# Binder notebook: a helical minibinder against fatty acyl-CoA reductase wat

Target, fatty acyl-CoA reductase wat from the spider Trichonephila (possibly one domain of it): MSDEQKESIKVARGRVKASLTRLENGVDNLNLKNEILIRLQILQELIADFERLDAELRAEESEIVDFEKRYFDLKLKFKDKIDKVIDASCSINVGGQNISIALSKE
Starting binder, a 74-residue minibinder: SPMTEKEKAHLGQFLLNRAVFRAERLIRAEGRPVTDAELEQIMEDLIKEDGLTSEEQLEVARQALEEAKRIMHQ

Predicted starting complex, target first:
Amino acid sequence: MSDEQKESIKVARGRVKASLTRLENGVDNLNLKNEILIRLQILQELIADFERLDAELRAEESEIVDFEKRYFDLKLKFKDKIDKVIDASCSINVGGQNISIALSKE
Amino acid sequence: SPMTEKEKAHLGQFLLNRAVFRAERLIRAEGRPVTDAELEQIMEDLIKEDGLTSEEQLEVARQALEEAKRIMHQ
């Protein structure tokens, strides 16, 4: 692998890291199920892309351990948000009585 | 400092997800099922990487390891 090809791989890996950072910075502002699901799909693509690019580099240049940790931390945050949205929706039909709910937007 | 049940569940899921992910990569690399010894080594690595030292944290890791064994041997 040439130095030019190696530098190109590092640039591409850096773009994947930047995409993860953007998802991390935006997670707290997500309140809609479909928006959360789209970002989960993007997140799964980021870990696949990162693994593929990182594997082309030497072990001492690898950042996979840190990226994995960030990926799974964020994945759990998205799943927690989805669970809260689902729980709020499910609580509106309890026993055919008391359908008063306080959803964040409503 | 004591952990809440929610904090224990969160840590446990965090460790489990990462252990399974590493185990699946190992299976693909080796072309064979992961062994219990390999899962134990994976969890030991995660404990060191996360700096887990308290008895509560280590018990959560042990439980996550047992769950990983159940998942990977189904």

Enzymes of this family reduce fatty acyl-CoA to fatty alcohols. Structures and outcomes here are computed, not measured; the effects described are plausible model predictions that no experiment has checked.

The site is a helical surface on the target. Phe72 and Leu76 give it a greasy centre, with Ile47, Ile64 and Val65 adding apolar surface. Around them lie acidic residues (Glu51, Glu68, Asp73, Asp80) and lysines (Lys69, Lys77).

The binder meets this surface mostly through helix 1. His10 and Gln13 rest against target Leu76. Phe14 reaches Lys69, Phe72, Asp73 and Leu76, while Asn17 and Arg18 touch Phe72. Phe21 covers Ile47, Glu68 and Phe72. Arg22 pairs with Glu68, and Arg25 with both Glu51 and Glu68. From helix 2, Glu49 lies on Val65 and Asp50 forms a salt bridge with Lys69. This design is the first baseline.

## Step 1: positions 14 and 68

The swaps are phenylalanine 14 to tyrosine, in the middle of helix 1, and alanine 68 to valine, on helix 3. The pair ranks far lower, and the baseline stays. Phe14 had been lying against Lys69, Phe72, Asp73 and Leu76 of the target; Ala68 had no steady contact there. The model finds no reliable placement for the variant, so its new contacts can't be read. Tyrosine's added polar group may suit the greasy centre poorly, though the two swaps are not separated.

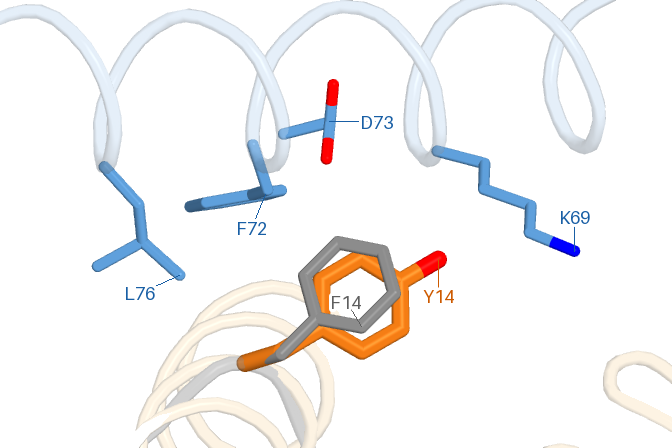
Phenylalanine 14 to tyrosine, with the old side chain gray, the new one orange and target residues Lys69, Phe72, Asp73 and Leu76 blue; the variant is laid onto the earlier design's pose. In every panel, a dashed line is a polar contact in that particular model; the discussion ignores those that don't recur across predictions.

## Step 2: positions 10 and 25

Histidine 10 becomes tyrosine and arginine 25 becomes lysine, both on helix 1. The double variant is a poorer predicted binder, so the baseline is kept. Tyr10 stays against target Leu76 and adds a hydrogen bond to Asp73. Lys25 keeps the salt bridges to Glu51 and Glu68 but loses arginine's packing against Glu51. That loss may outweigh the new hydrogen bond, since lysine has a slimmer end group, but the pair can't be untangled.

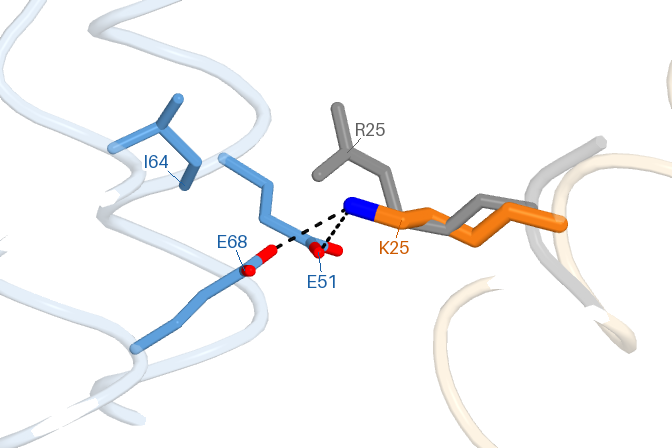
Arginine 25 to lysine, with target residues Glu51, Ile64 and Glu68.

## Step 3: position 14

Here phenylalanine 14 to leucine is the only swap. The modelled interaction gets much weaker, and the baseline is unchanged. Phenylalanine's contacts with target Lys69, Phe72, Asp73 and Leu76 have no dependable replacement, because the predicted complex is too uncertain to read. Leucine is also greasy, so apolar character alone seems insufficient; the missing aromatic ring is a likely reason.

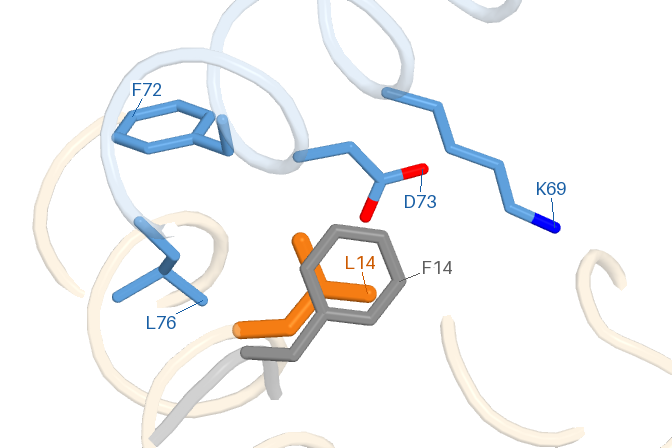
Phenylalanine 14 to leucine, with target residues Lys69, Phe72, Asp73 and Leu76.

## Step 4: positions 14 and 25

Phenylalanine 14 to tryptophan is combined with arginine 25 to lysine. Together they are expected to reduce affinity severely, and the baseline holds. Before the swaps, Phe14 covers Lys69, Phe72, Asp73 and Leu76, and Arg25 pairs with target Glu51 and Glu68. Afterwards the model commits to no binding arrangement. Tryptophan is aromatic but larger, so it may not fit phenylalanine's space; the share due to Lys25 is unknown.

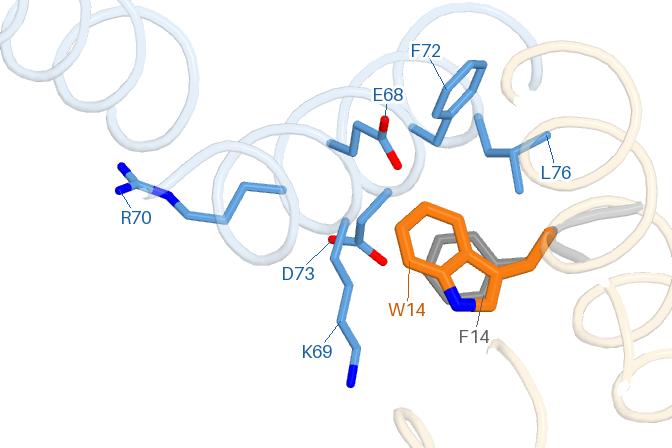
Phenylalanine 14 to tryptophan, laid onto the earlier design's pose, with target residues Glu68, Lys69, Arg70, Phe72, Asp73 and Leu76.

## Step 5: positions 10 and 17

Two polar residues on helix 1 turn greasy: histidine 10 to isoleucine and asparagine 17 to leucine. The variant ranks far lower and is not carried forward. His10 had touched target Leu76 and Asn17 had touched Phe72, both apolar partners, yet the greasy replacements yield no trustworthy pose. Perhaps these positions need polar groups to suit the charged surroundings, but the contacts don't settle it, nor which swap matters more.

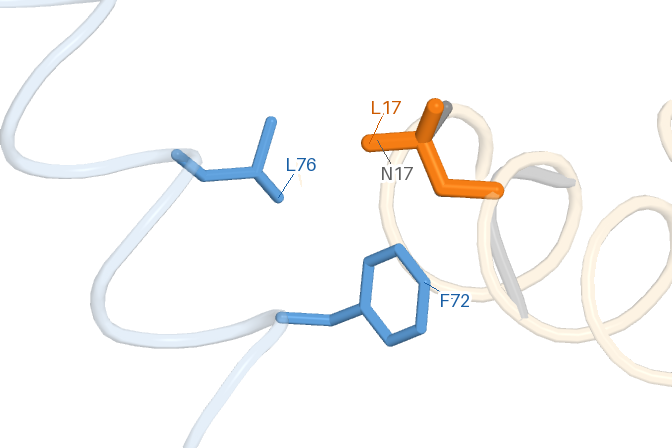
Asparagine 17 to leucine, laid onto the earlier design's pose, with target residues Phe72 and Leu76.

## Step 6: positions 21 and 25

Phenylalanine 21 to glutamine and arginine 25 to asparagine are made together. The modelled interface deteriorates badly, leaving the baseline in place. Phe21 had covered target Ile47, Glu68 and Phe72, while Arg25 had held Glu51 and Glu68 through charge. Neither new residue can be placed with any certainty. One swap removes an aromatic ring and the other a positive charge facing acids; either loss could hurt, and the step doesn't say which dominates.

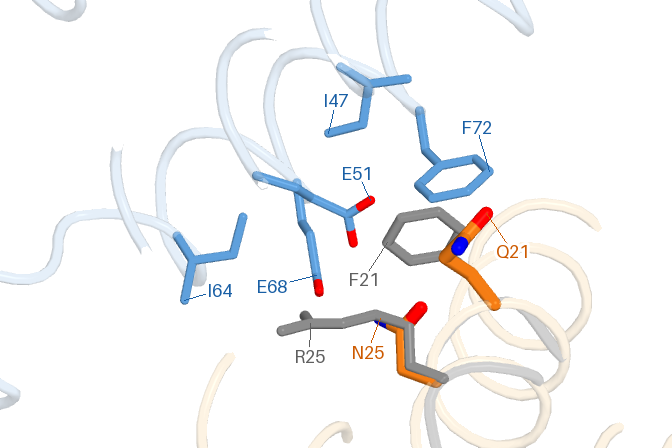
Phenylalanine 21 to glutamine and arginine 25 to asparagine, laid onto the earlier design's pose, with target residues Ile47, Glu51, Ile64, Glu68 and Phe72.

## Step 7: position 14

Phenylalanine 14 to aspartate puts a negative charge at the greasy centre. It is a far poorer predicted binder, and the baseline remains. The aromatic contacts with target Lys69, Phe72, Asp73 and Leu76 give way to a complex the model cannot place reliably. Although Lys69 is nearby, a small charged group is probably a bad match for Phe72 and Leu76.

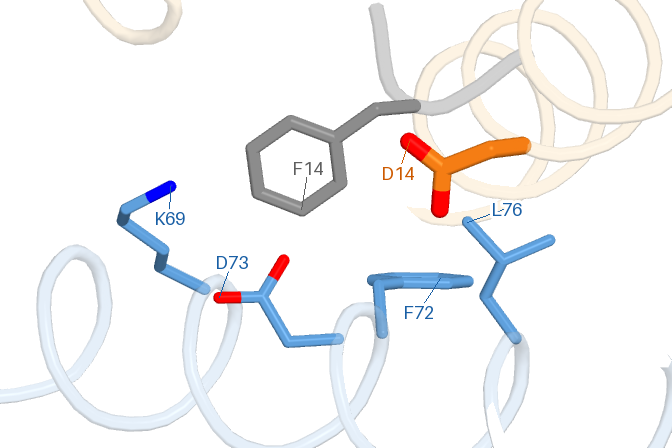
Phenylalanine 14 to aspartate, with target residues Lys69, Phe72, Asp73 and Leu76.

## Step 8: position 64

Alanine 64 to valine adds a little bulk on helix 3. The variant ranks level with the baseline, which stays as it is. Neither alanine nor valine makes steady contact with the target, so a neutral result is unsurprising.

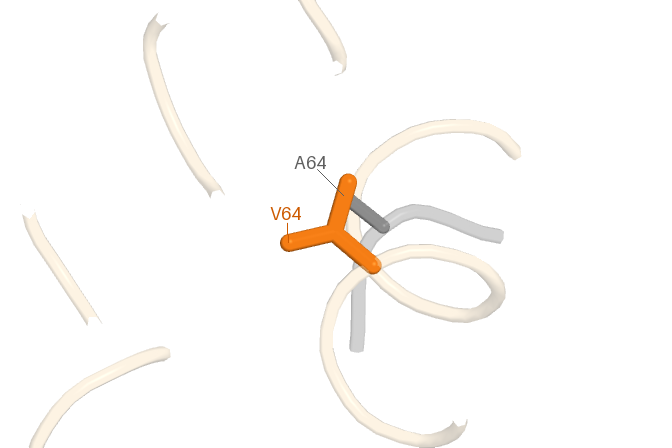
Alanine 64 to valine, with no target residue close enough to be drawn.

## Step 9: position 49

Glutamate 49 to aspartate keeps the charge on helix 2 but shortens the side chain. The modelled interaction gets weaker, and the swap is dropped. Glu49 had rested against target Val65; Asp49 makes only marginal contact with Val65 and Lys69. The shorter reach is the likely reason.

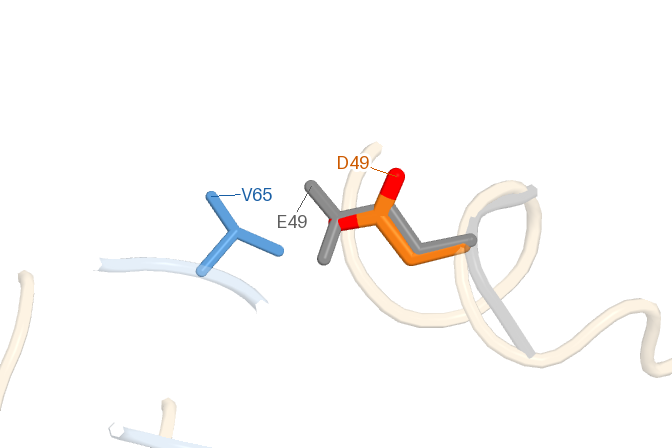
Glutamate 49 to aspartate, with target residue Val65 and the old binder laid onto the new pose.

## Step 10: position 49

Glutamate 49 to glutamine keeps the length and removes the charge. The modelled interface improves, and Gln49 joins the baseline. Its recorded contact is the same as before, against target Val65, so contacts alone don't explain the gain. Losing a negative charge on a surface that carries several acids may help.

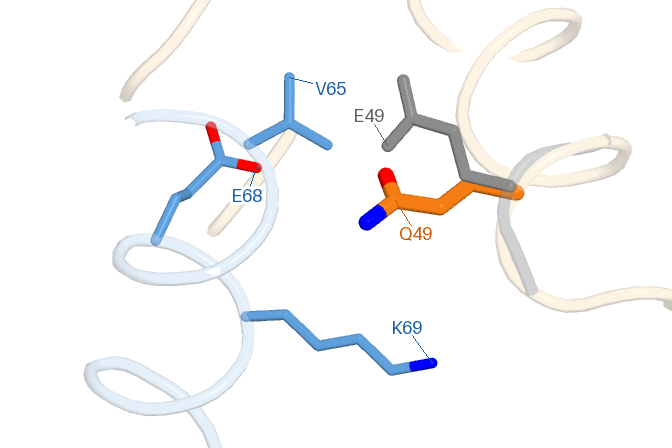
Glutamate 49 to glutamine, with target residues Val65, Glu68 and Lys69.

## Step 11: positions 22 and 49

On the new baseline, arginine 22 becomes threonine and glutamine 49 becomes histidine. The pair is expected to reduce affinity greatly, so neither is kept. Arg22 had packed against target Glu68 and paired with its charge; Thr22 has only a faint contact there. His49 still touches Val65 and gains contact and a hydrogen bond with Asp66. Arg25 picks up a salt bridge with Glu68 but loses its packing on Glu51. The lost Arg22 charge pair is a plausible cause, though His49 may contribute.

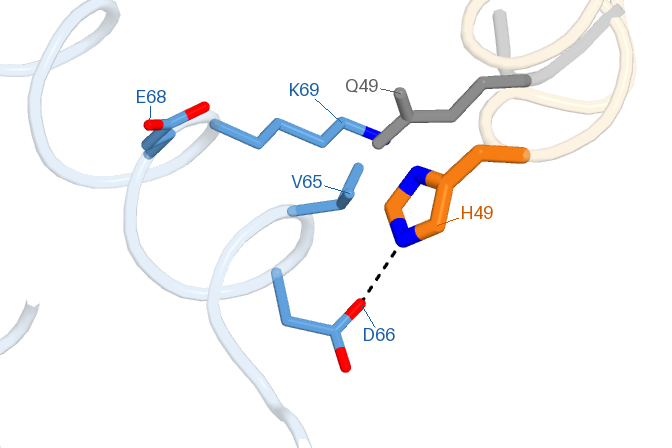
Glutamine 49 to histidine, with target residues Val65, Asp66, Glu68 and Lys69.

## Step 12: position 49

Glutamine 49 to methionine exchanges a polar side chain for a greasy one of similar length. It ranks far lower, and Gln49 stays in the baseline. Gln49's contact with target Val65 has no readable successor, as the model gives no firm pose. Methionine might seem suited to Val65, so the result suggests this spot also needs polarity.

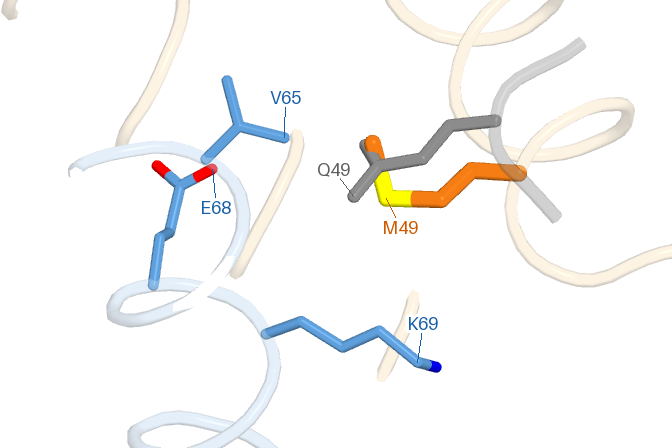
Glutamine 49 to methionine, with target residues Val65, Glu68 and Lys69.

## Step 13: position 28

Arginine 28 to isoleucine falls near the end of helix 1. The modelled interaction becomes much weaker, and the baseline is retained. Arg28 had formed a salt bridge with target Glu51; Ile28 makes no steady contact. The whole pose shifts, and Arg25 loses its packing on Glu51 too. An uncharged side chain cannot replace the charge pairing, which probably accounts for much of the drop.

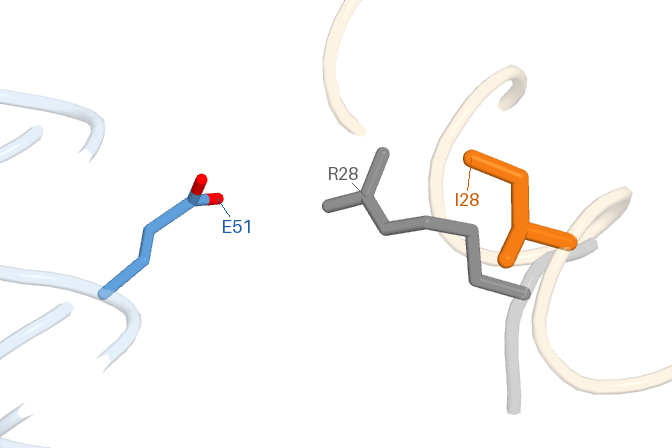
Arginine 28 to isoleucine, with target residue Glu51.

## Step 14: positions 10 and 17

Histidine 10 to arginine and asparagine 17 to aspartate put opposite charges on helix 1. The double variant ranks higher and becomes the baseline. Arg10 keeps the contact with target Leu76 and adds a salt bridge with Asp80, while Asp17 touches Phe72 just as Asn17 did. The new charge pair is the clearest candidate for the gain, but Asp17's share is not isolated.

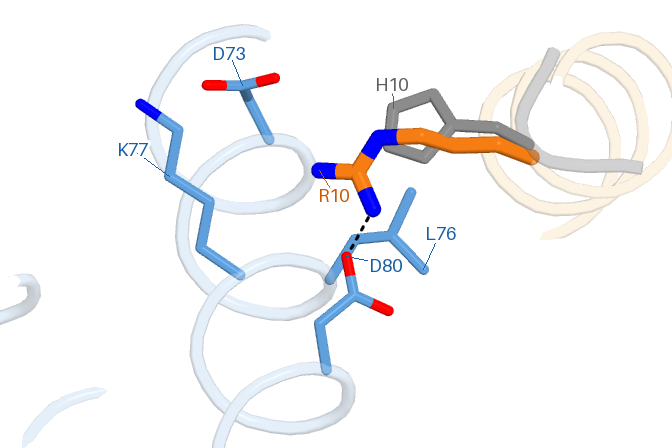
Histidine 10 to arginine, with target residues Asp73, Leu76, Lys77 and Asp80.

## Step 15: position 14

Phenylalanine 14 to threonine is tried on the updated baseline. The result is a much poorer predicted binder, and Phe14 is kept. Of its contacts with target Lys69, Phe72, Asp73 and Leu76, only a slight touch on Leu76 survives. Gln13 also loses Leu76, and Arg18 comes near the like-charged Lys69. Asp17 gains a salt bridge with Lys79, but this evidently doesn't compensate. Threonine is probably too small to fill the space.

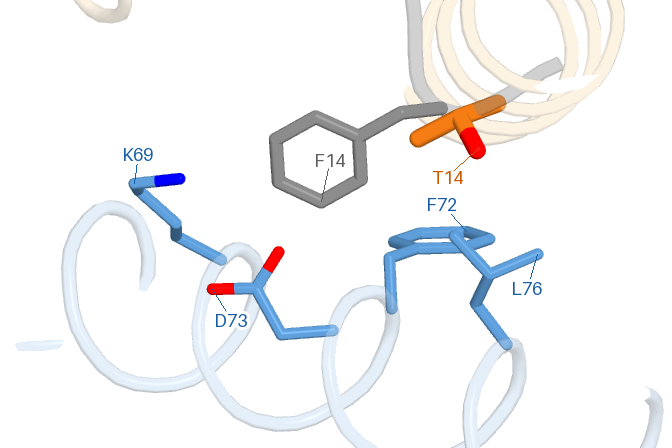
Phenylalanine 14 to threonine, with target residues Lys69, Phe72, Asp73 and Leu76.

## Step 16: positions 21 and 68

Phenylalanine 21 to tyrosine is paired with alanine 68 to valine. The two are expected to enhance affinity, and both enter the baseline. Tyr21 keeps phenylalanine's contacts with target Ile47, Glu68 and Phe72 and adds a hydrogen bond to Glu51. Val68, like Ala68, has no steady target contact. Tyrosine's added polar group beside an acid is the likelier source of the gain, though the swaps are not tested apart.

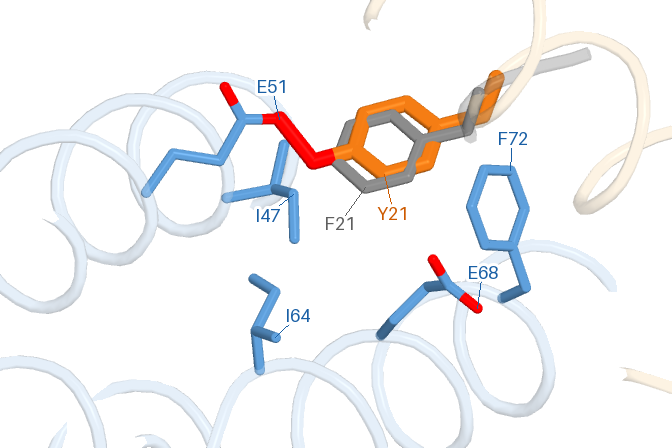
Phenylalanine 21 to tyrosine, with target residues Ile47, Glu51, Ile64, Glu68 and Phe72.

## The best design

The last baseline is the best design overall, and it ranks far above the starting binder. It carries Arg10, Asp17, Tyr21, Gln49 and Val68.

Final binder: SPMTEKEKARLGQFLLDRAVYRAERLIRAEGRPVTDAELEQIMEDLIKQDGLTSEEQLEVARQALEEVKRIMHQ

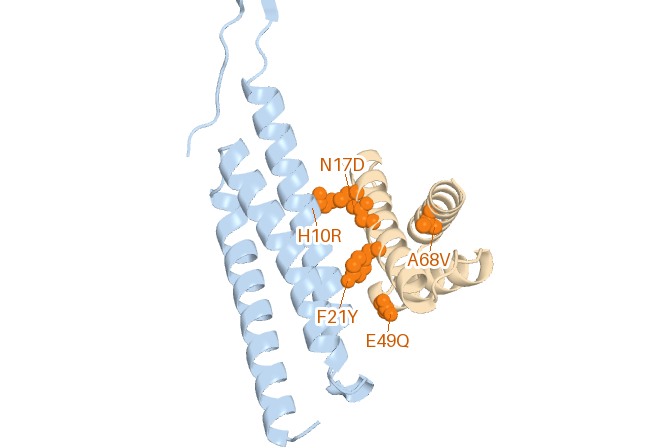
The whole final complex, with the target pale blue, the binder pale orange and the side chains that differ from the start shown as orange spheres.

## What this target wants from a binder

The predictions favor a helix with an aromatic core and positive charges around it. Position 14 is the strictest: phenylalanine outranks tyrosine, leucine, tryptophan, aspartate and threonine, although the tyrosine and tryptophan swaps had company. It seems to need an apolar aromatic of just that size against target Phe72 and Leu76. Position 21 also favors an aromatic, and tyrosine can add a hydrogen bond to Glu51; glutamine there fares badly, alongside a swap at 25.

Arginines suit the target's acids: Arg10 with Asp80, Arg22 with Glu68, and Arg25 and Arg28 with Glu51. Only the loss of Arg28 is tested alone, so the others are less certain. Position 17 accepts aspartate in a favorable pair, while leucine appears in a poor one. Position 49 favors glutamine, long, polar and uncharged, over glutamate, aspartate and methionine; histidine also does poorly, but together with the loss of Arg22.

The patterns to avoid are resizing or adding polarity at position 14, removing arginines that face acids, and placing greasy side chains at position 49. Helix 3 positions that don't touch the target, such as 64, offer little to gain.